# Shaping a minibinder against a YaeF/YiiX amidase

The target was a permuted papain-like amidase of the YaeF/YiiX (C92) family, from Bacillaceae. Its site offered a stretch of leucine, alanine, valine, proline and phenylalanine side chains, together with polar and charged loops. The binder was a 64-residue miniprotein of three helices and a tail.

Target sequence: MANVYILLTKTGTFFSQAIGLYTKEPYNHVSISIDKELTELYSFGRKKTCNPLRAGFVKENIQDGVYAKFPDTTCEVYALQVSKRQKEKIERTIRHFKQNKNDYRYNLLGIAAVPFGKSLERKYAYFCSQFVATVLKMAGIELWDKPLGLITPGEYRSTRLLQKVYEGPLSTYIATLTEEKPVSIQQKMIQV

Starting binder: QERRERVRRVMRALRDFVERGTGDDEDVYAALQYLFRNGNPEFAPFLRHVHIFLVPLDVEEDRQ

Predicted complex (target, then binder):
């Protein structure tokens, strides 16, 4: 009876083109939010845009940080329907990460291990897709039948439990939440 | 050719880090950065997930 949200992003068009020569993935980052407006948005990633080695648990702002540096960021937003109890567990887990954020670091070696087929589950270390999958698992939600250290951002797009509710520029997402499709406009076009 | 051999050596070093489950983040990052800059399309599956931390790779907005 409640929802949580999954945000997939691809930063920078000029940077994305260079990356596209090495990968075919449309998105390279995933975050979880407890609200549709993405004001409570969390992941593992860069804490400061100027130092990629300072990475760990972050609360993200879609109008600040990395996203302010890359205003052409594209995204997909997915809704996941959960029970009230599952949502409470997700919120509790996120609160634990917030309260202990200085104990956590980015699981850089774990990302490098994925192509070798190895799930590296290192204490207090996560990468973005591993983190989101872990938060969901602690609430009793398992989207895949494999170790969480092997989950990639792109795999969130292919699970049936996630329903896409938006695709497009991140910068315009909030505006779409206040608009509904004008059915009457489509009916007027029929008379022409 | 010399570049291909160097790429292979970096890949082996990275594999050793992975097998041990240990590695200095600075060394792992340097290895990934090297592979990203010197890799060909044949490394695309490997680079698919590592570029999260490589964005932005050459941003110089904080340089004076």
């Amino acid at each position: 009876m409640a929802n949580v949200y999954i945000l997939l992003t691809k930063t920078g068009t000029f940077f994305s083109q260079a990356i596209g020569l090495y990968t075919k993935e449309p998105y390279n980052h995933v975050s979880i939010s407890i609200d549709k407006e993405l004001t409570e948005l969390y992941s593992f990633g860069r804490k400061k845009t100027c130092n990629p080695l300072r990475a760990g648990f972050v609360k993200e702002n879609i109008q600040d940080g990395v996203y302010a540096k890359f205003p052409d960021t594209t995204c997909e937003v997915y809704a996941l329907q959960v029970s009230k109890r599952q949502k409470e567990k997700i919120e509790r887990t996120i609160r634990h990460f917030k309260q202990n954020k200085n104990d956590y670091r980015y699981n850089l070696l774990g990302i490098a291990a994925v192509p070798f087929g190895k799930s590296l589950e290192r204490k207090y270390a996560y990468f973005c897709s591993q983190f989101v999958a872990t938060v969901l698992k602690m609430a009793g939600i398992e989207l895949w039948d494999k170790p969480l250290g092997l989950i990639t951002p792109g795999e969130y797009r292919s699970t049936r439990l996630l329903q896409k509710v938006y695709e497009g520029p991140l910068s315009t997402y909030i505006a779409t939440l206040t608009e509904e499709k004008p059915v009457s406009i489509q009916q007027k076009m029929i008379q022409v | 050719q010399e570049r291909r051999e160097r790429v292979r050596r970096v890949m082996r070093a990275l594999r050793d880090f992975v097998e041990r489950g240990t590695g200095d983040d600075e060394d792992v990052y340097a290895a990934l950065q090297y592979l990203f800059r010197n890799g060909n399309p044949e490394f695309a599956p490997f680079l698919r997930h590592v570029h999260i931390f490589l964005v932005p790779l050459d941003v110089e907005e904080d340089r004076q």

At the outset, binder helix 1 lay against target Leu109, Ala112 and Phe116, and helix 2 against target Pro52, Leu53 and Leu108. Helix 3 reached target Thr23, Asn28 and Val114 to Phe116.

All structures and effects on binding described here came from computation, with nothing measured at the bench. Each mutant of the binder was built on, and compared with, the best design so far, the incumbent.

## Glutamine for Met11, isoleucine for Val28, aspartate for Tyr29

For this binder, glutamine in place of Met11, isoleucine in place of Val28 and aspartate in place of Tyr29 were predicted to hinder binding severely. No reliable pose emerged, and the starting design stayed. Tyr29 had rested on target Pro52, Leu53 and Leu108, and Val28 on target Leu108 and Leu109, while Met11 had grazed target Phe116. Burying a carboxylate against that greasy surface seemed the likeliest problem, although the aspartate was not tested alone.

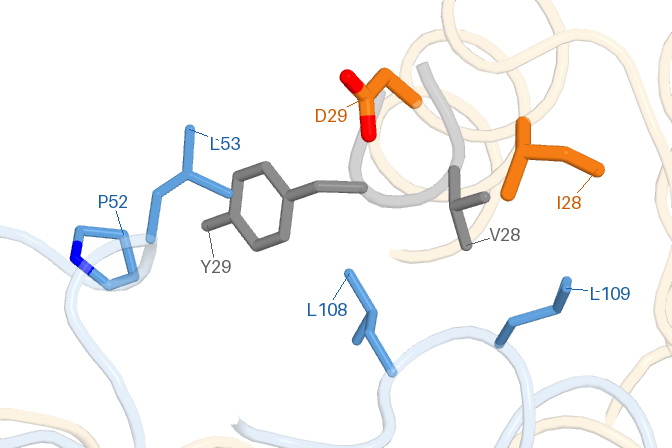
Aspartate for Tyr29 and isoleucine for Val28, with old side chains gray, new ones orange, and target Pro52, Leu53, Leu108 and Leu109 blue. The close-ups each come from a single predicted structure, whose polar contacts are dashed; the text follows the consensus of the predictions, so the two can differ.

## Asparagine for Gly21

In silico, asparagine in place of Gly21 did not appreciably alter affinity. Either loop residue only brushed target Leu109, Leu120 and Arg122. New packing elsewhere, including binder Ile52 on target Pro153, brought no evident benefit, and glycine stayed.

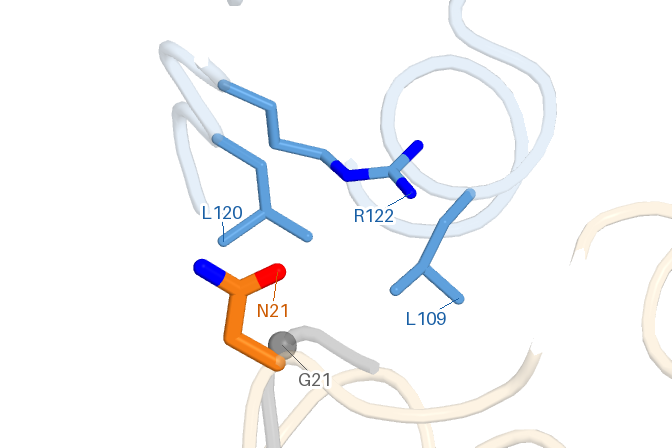
Asparagine for Gly21, with target Leu109, Leu120 and Arg122.

## Lysine for Pro56

Introducing lysine in place of Pro56 sharply lowered predicted binding, and the mutant was dropped. The proline, in helix 3, had lightly touched target Arg46, and with lysine the binder could not be placed with confidence. A long cationic side chain may have lacked room there or been repelled by the arginine.

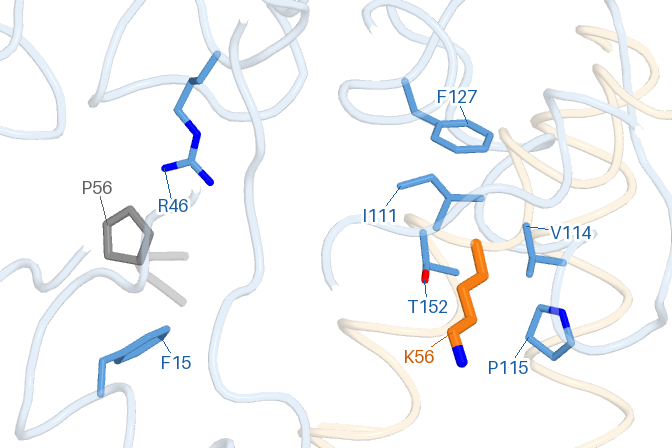
Lysine for Pro56, with target residues including Phe15, Arg46 and Ile111.

## Glutamate for Ala44

The binder with glutamate in place of Ala44 was a comparable hit to the incumbent in the model. Neither residue made lasting contact with the target from this helix 3 position, which probably explained the indifference. Some contacts appeared elsewhere, such as a hydrogen bond from binder Arg48 to the backbone of target Tyr22, but the mutation was not kept.

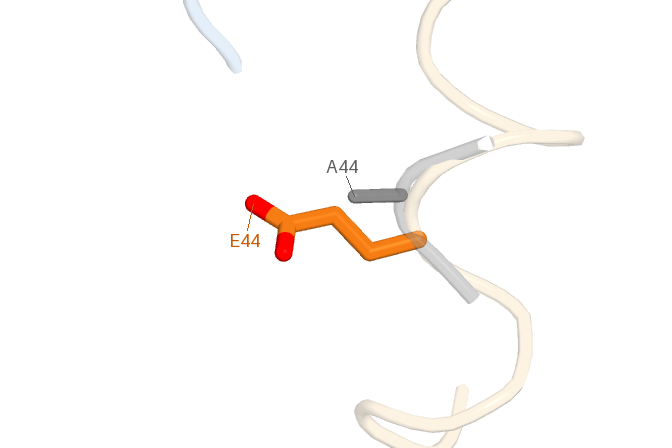
Glutamate for Ala44, with no target residue near enough to draw.

## Methionine for Leu54

With methionine in place of Leu54, the binder was predicted to hold the target more tightly than the incumbent did. Leucine had found no steady partner from helix 3, whereas methionine packed against target Ile111. Its longer, unbranched chain plausibly reached a hydrophobic surface that leucine could not. Binder Glu61 also picked up target Cys50, and this mutant became the incumbent.

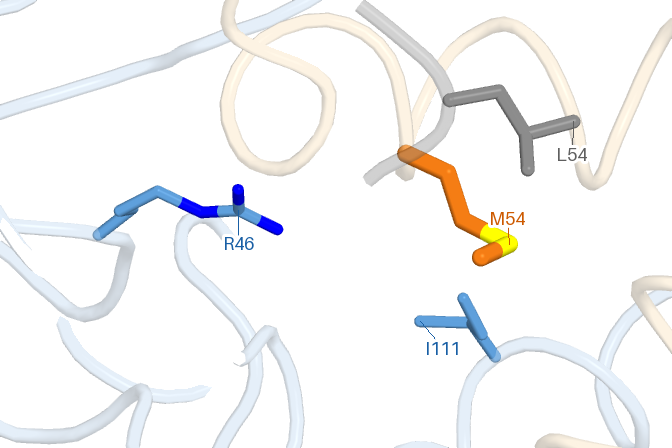
Methionine for Leu54, with target Arg46 and Ile111.

## Methionine for Phe17, leucine for Tyr29, isoleucine for His51, glycine for Pro56

The calculation flagged an affinity gain for methionine in place of Phe17, leucine in place of Tyr29, isoleucine in place of His51 and glycine in place of Pro56. All four were carried forward.

His51 had only grazed target Phe15, while isoleucine settled against target Phe15, Ser16, Ile19 and Leu21, a largely nonpolar patch. Gly56 made a hydrogen bond from its backbone to target His29, perhaps helped by removal of the proline ring, which restricts the backbone and leaves it no amide hydrogen. Leu29 kept the packing on target Pro52 and Leu53, and Met17 had less contact with target Leu109 than phenylalanine had. The helix 3 changes looked the most persuasive, but none was isolated.

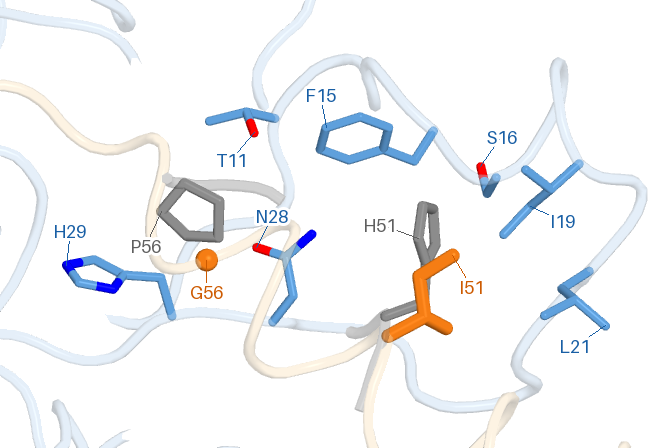
Isoleucine for His51 and glycine for Pro56, with target residues including Phe15, Ile19, Leu21 and His29.

## Tryptophan for Leu32

For this binder, tryptophan in place of Leu32 hindered modelled binding. Leucine, in helix 2, had scarcely reached target Ala112, and the indole packed against target Leu108, Ile111 and Ala112. However, binder Phe46 lost target Ala112, binder Ile51 lost target Phe15, and the backbone of binder Glu19 lost its hydrogen bond to target Lys118. The large ring apparently made its contacts at the expense of others, and leucine stayed.

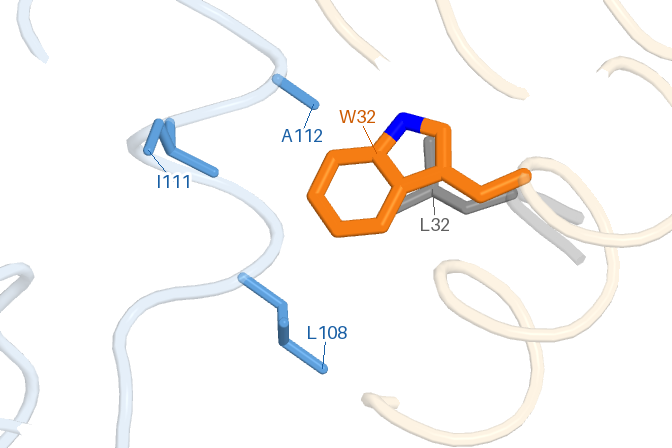
Tryptophan for Leu32, with target Leu108, Ile111 and Ala112.

## Serine for Glu60

In silico, serine in place of Glu60 left affinity about where it was. This tail glutamate had skimmed target Arg46, Lys59, Glu60, Gly65 and Val66, and serine held no steady contact, suggesting that those touches were worth little. Binder Ile51 also slipped from target Phe15 and Leu21. The incumbent stood.

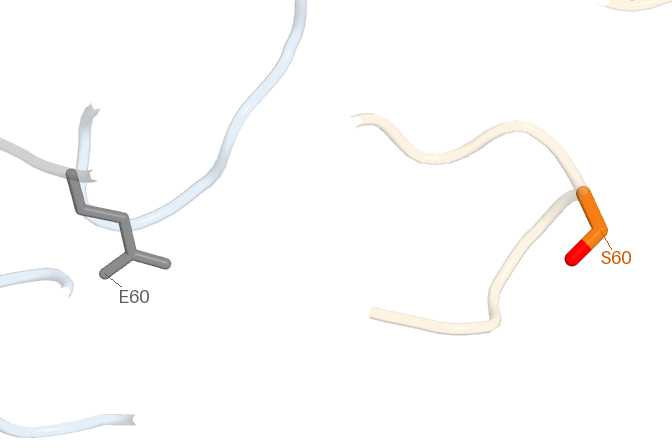
Serine for binder Glu60, with no target residue within drawing distance.

## Arginine for His49

Introducing arginine in place of His49 raised predicted binding and gave a new incumbent. Histidine had packed against target Val114 and Pro115; arginine kept only the proline and formed no salt bridge, so its own contacts did not explain the gain. Helix 3 may have seated better, since binder Val50 gained target Ile111 and Pro115 and binder Phe53 gained target Val114, although binder Phe46 lost target Ala112.

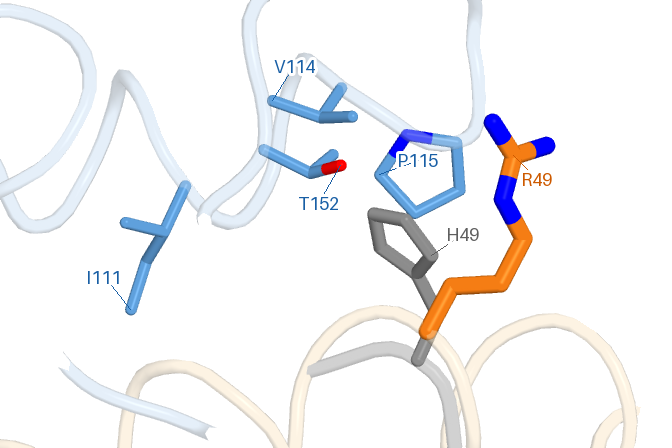
Arginine for His49, with target Ile111, Val114, Pro115 and Thr152.

## Asparagine for Asp25

The binder with asparagine in place of Asp25 was computed to be on a par with the incumbent. This helix 2 residue gave up salt bridges to target Arg105 and Arg122, gained a hydrogen bond to the backbone of target Tyr106, and stayed against target Leu108. The exchange seemed roughly even, perhaps because salt bridges pay heavily for shedding water. Aspartate was retained.

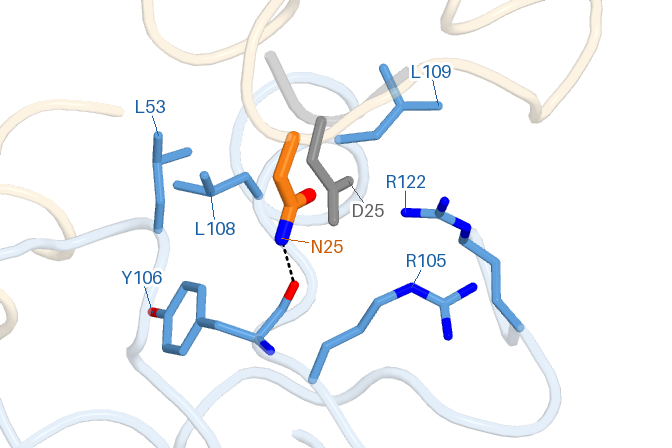
Asparagine for Asp25, with target residues including Arg105, Tyr106, Leu108 and Arg122.

## Tryptophan for Leu32 alongside Arg49

With tryptophan in place of Leu32, now in the Arg49 background, the binder was predicted to hold on far more loosely than the incumbent. Where leucine had grazed target Ala112, tryptophan lay against target Ile111, the pose shifted, and binder Ile51 again lost target Phe15. The binder seemed unable to accommodate the ring without moving, and the mutant was discarded.

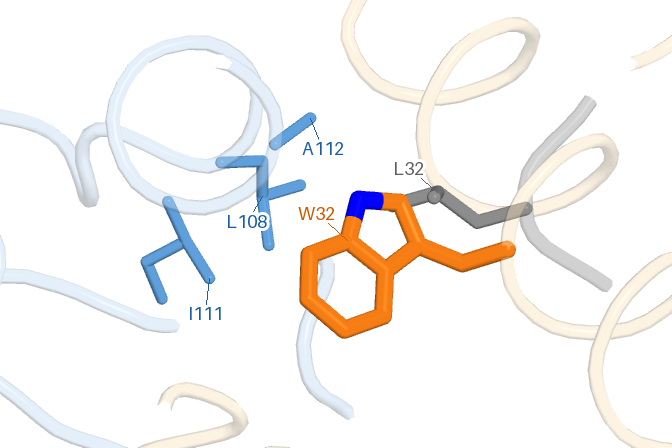
Tryptophan for Leu32, shown with target Leu108, Ile111 and Ala112.

## Tyrosine for Phe46, aspartate for Val55, alanine for Asp62

A predicted affinity gain was flagged for tyrosine in place of Phe46, aspartate in place of Val55 and alanine in place of Asp62, and this mutant took over as incumbent.

Tyr46 preserved the packing on target Pro115 and Phe116 and added a hydrogen bond to the backbone of target Ala112. Val55 had simply leaned on target Phe15, Ser16 and Asn28. Aspartate hydrogen-bonded to the backbones of target Phe15 and Ser16 and to the serine side chain, touched target Thr13, and used its own backbone to bond to target Thr11. This resembled helix capping, in which a carboxylate satisfies the free amides at the start of a helix.

In the tail, Asp62 had lacked a steady partner, but alanine paired backbone to backbone with target Lys59 and packed against target Glu60 and Asn61. Each mutation added contacts, so the credit could not be divided.

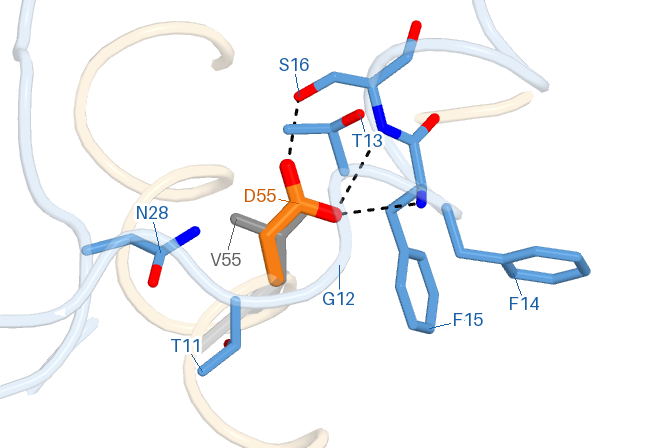
Aspartate for Val55, with target Thr11 through Ser16 and Asn28.

## Asparagine for Arg3, tryptophan for Leu32, methionine for Phe53

For this binder, asparagine in place of Arg3, tryptophan in place of Leu32 and methionine in place of Phe53 hindered computed binding and were not kept. Position 3 had no steady contact either way. Methionine retained the contacts of Phe53 with target Ile111, Phe127, Thr152 and Pro153 but lost target Val114. Tryptophan pressed on target Leu108, Ile111 and Ala112, the pose moved, and binder Asp25 lost its salt bridges. Its earlier behaviour made tryptophan the main suspect, though methionine may have contributed.

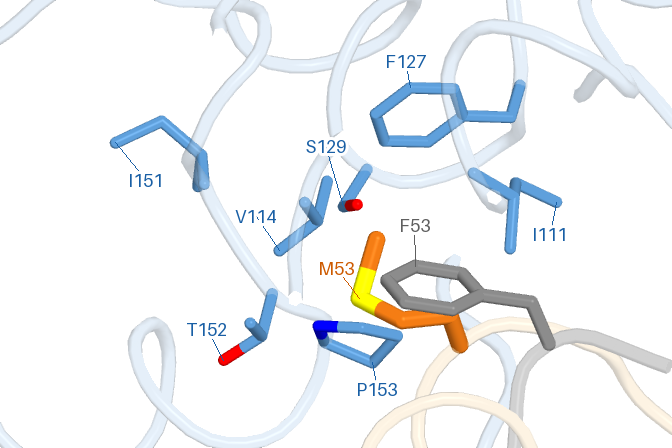
Methionine for Phe53, with target residues including Ile111, Val114, Phe127 and Pro153.

## Tyrosine for Met17, phenylalanine for Arg48, isoleucine for Met54

In silico, tyrosine in place of Met17, phenylalanine in place of Arg48 and isoleucine in place of Met54 greatly lowered affinity. No trustworthy pose remained, and the incumbent stood. Phenylalanine could not supply the hydrogen bond from Arg48 to the backbone of target Tyr22, and isoleucine may have lacked methionine's reach to target Phe15 and Ile111. Met17 had only brushed target Leu109. Which mutation mattered most was unresolved.

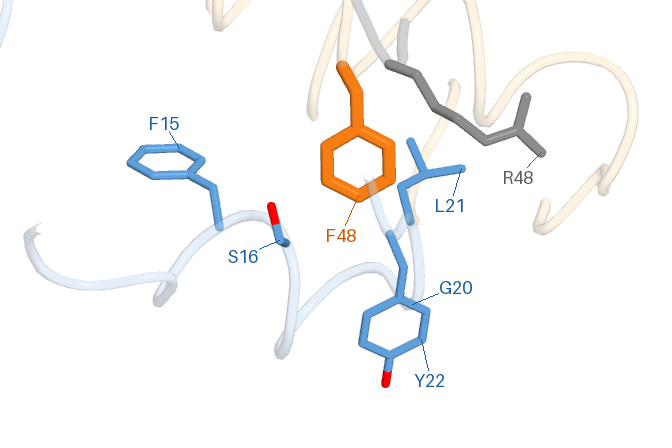
Phenylalanine for Arg48, with target Phe15, Ser16, Gly20, Leu21 and Tyr22.

## Aspartate for Gly21, isoleucine for Val28, leucine for Phe53, alanine for Val59

Introducing aspartate in place of Gly21, isoleucine in place of Val28, leucine in place of Phe53 and alanine in place of Val59 lowered predicted binding, and all were dropped. Asp21 formed a salt bridge with target Arg122, but binder Asp25 lost its own to that arginine. Ile28 touched the same target leucines as valine. Binder Leu53 gained a backbone hydrogen bond to target Tyr106 while losing target Val114 and Thr152, and Ala59 gave up target Thr11, Glu60 and Tyr67. Thinner packing by those two smaller side chains was a plausible cause.

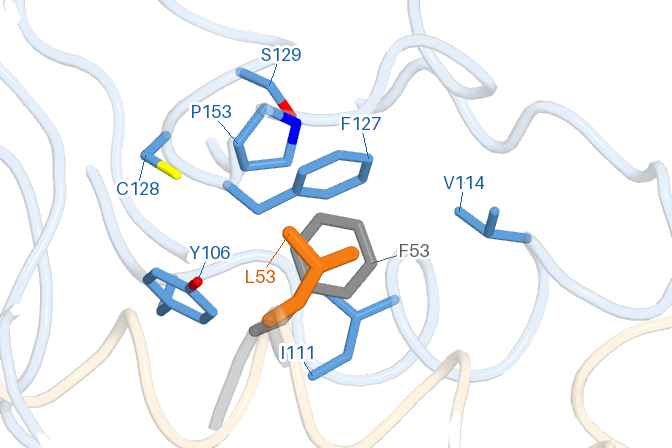
Leucine for Phe53, with target residues including Tyr106, Ile111, Val114 and Phe127.

## Histidine for Met17, isoleucine for Leu29, valine for Tyr46

The binder with histidine in place of Met17, isoleucine in place of Leu29 and valine in place of Tyr46 was a far weaker predicted hit than the incumbent. It found no dependable pose and was set aside. Valine lacked both the hydroxyl that had reached target Ala112 and the ring that had covered target Pro115 and Phe116. Different branching at position 29 may also have disturbed packing on target Pro52 and Leu53, while Met17 had little contact to lose. These effects could not be separated.

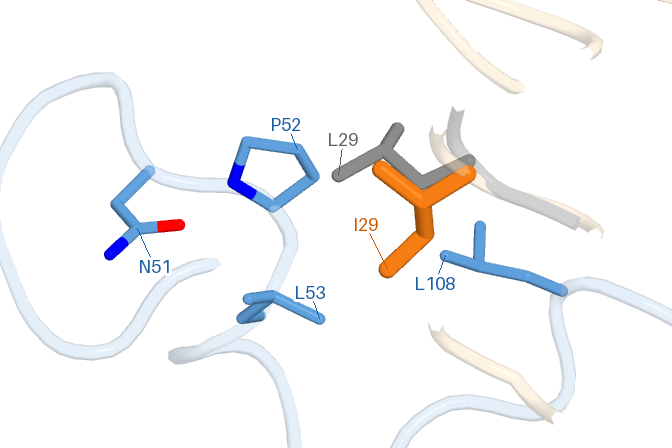
Isoleucine for Leu29, with target Asn51, Pro52, Leu53 and Leu108.

## Phenylalanine for Glu26, tryptophan for Leu32, tyrosine for Arg63

With phenylalanine in place of Glu26, tryptophan in place of Leu32 and tyrosine in place of Arg63, the modelled grip was far looser than the incumbent's. Arg63 had held target Asp64 through a salt bridge and a backbone hydrogen bond, whereas tyrosine made no lasting contact. Phe26 merely grazed target Leu53, on which glutamate had rested. Tryptophan again met target Leu108, Ile111 and Ala112, and binder Leu14 and Val50 lost packing there. Both crowding and the lost charge pair could have contributed, and the mutant was dropped.

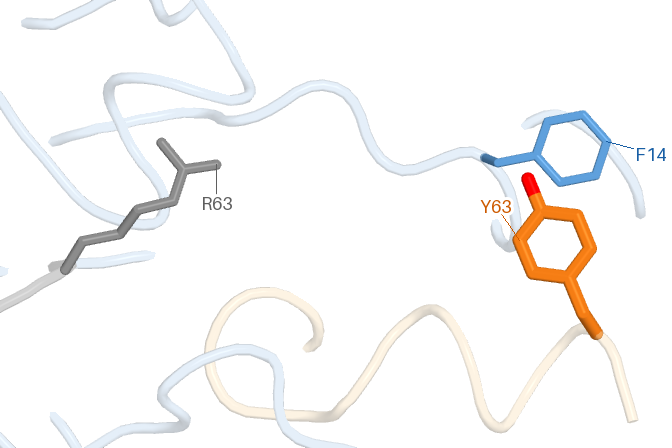
Tyrosine for Arg63, with target Phe14.

## Alanine for Gly23

Alanine in place of Gly23 was flagged as making little difference to predicted affinity. Both loop residues only skirted target Leu109 and Arg122, so the methyl group apparently found nothing to fill. A few distant contacts lapsed without evident cost, and glycine stayed.

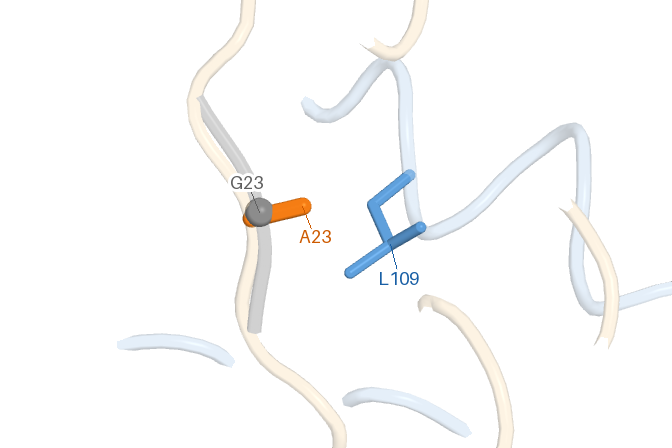
Alanine for Gly23, with target Leu109.

## The resulting binder

The best design overall was the mutant that introduced Tyr46, Asp55 and Ala62, having inherited Met17, Leu29, Arg49, Ile51, Met54 and Gly56. It was predicted to bind far better than the starting design, with a confidently modelled interface.

Final binder: QERRERVRRVMRALRDMVERGTGDDEDVLAALQYLFRNGNPEFAPYLRRVIIFMDGLDVEEARQ

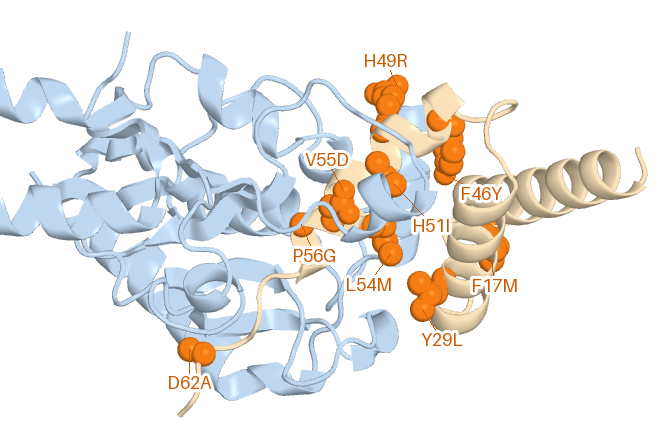
The whole final complex, with the target pale blue, the binder pale orange and side chains that differ from the start as orange spheres.

## What this target wanted from a binder

The predictions favored an interface carried largely by binder helix 3. Its nonpolar anchors were isoleucine at 51 against target Phe15 and Ile19, phenylalanine at 53 among target Ile111, Val114, Phe127 and Pro153, and a flexible methionine at 54 reaching target Ile111. Around them, the preferred polar side chains addressed the target's backbone: tyrosine at 46, arginine at 48 and aspartate at 55. Arginine at 49 and a compact glycine at 56 completed the helix. Only Met54 and Arg49 were shown to help individually; the other gains came in groups.

Elsewhere, the favored design kept binder Leu14, Val18, Val28 and Leu29 as aliphatic cover for the target's hydrophobic surface. Its tail paired with the target's backbone through Val59, Glu61 and Ala62, and binder Arg63 met target Asp64.

The clearest things to avoid were lysine at 56 and tryptophan at 32, which added local contacts yet lowered predicted binding in every mutant that carried it. Aspartate at 29, smaller residues at 46, 53 and 59, and aromatics at 48 and 63 were suspect, though only tested in combination. Single mutations at binder positions 21, 23, 25, 44 and 60 made little predicted difference.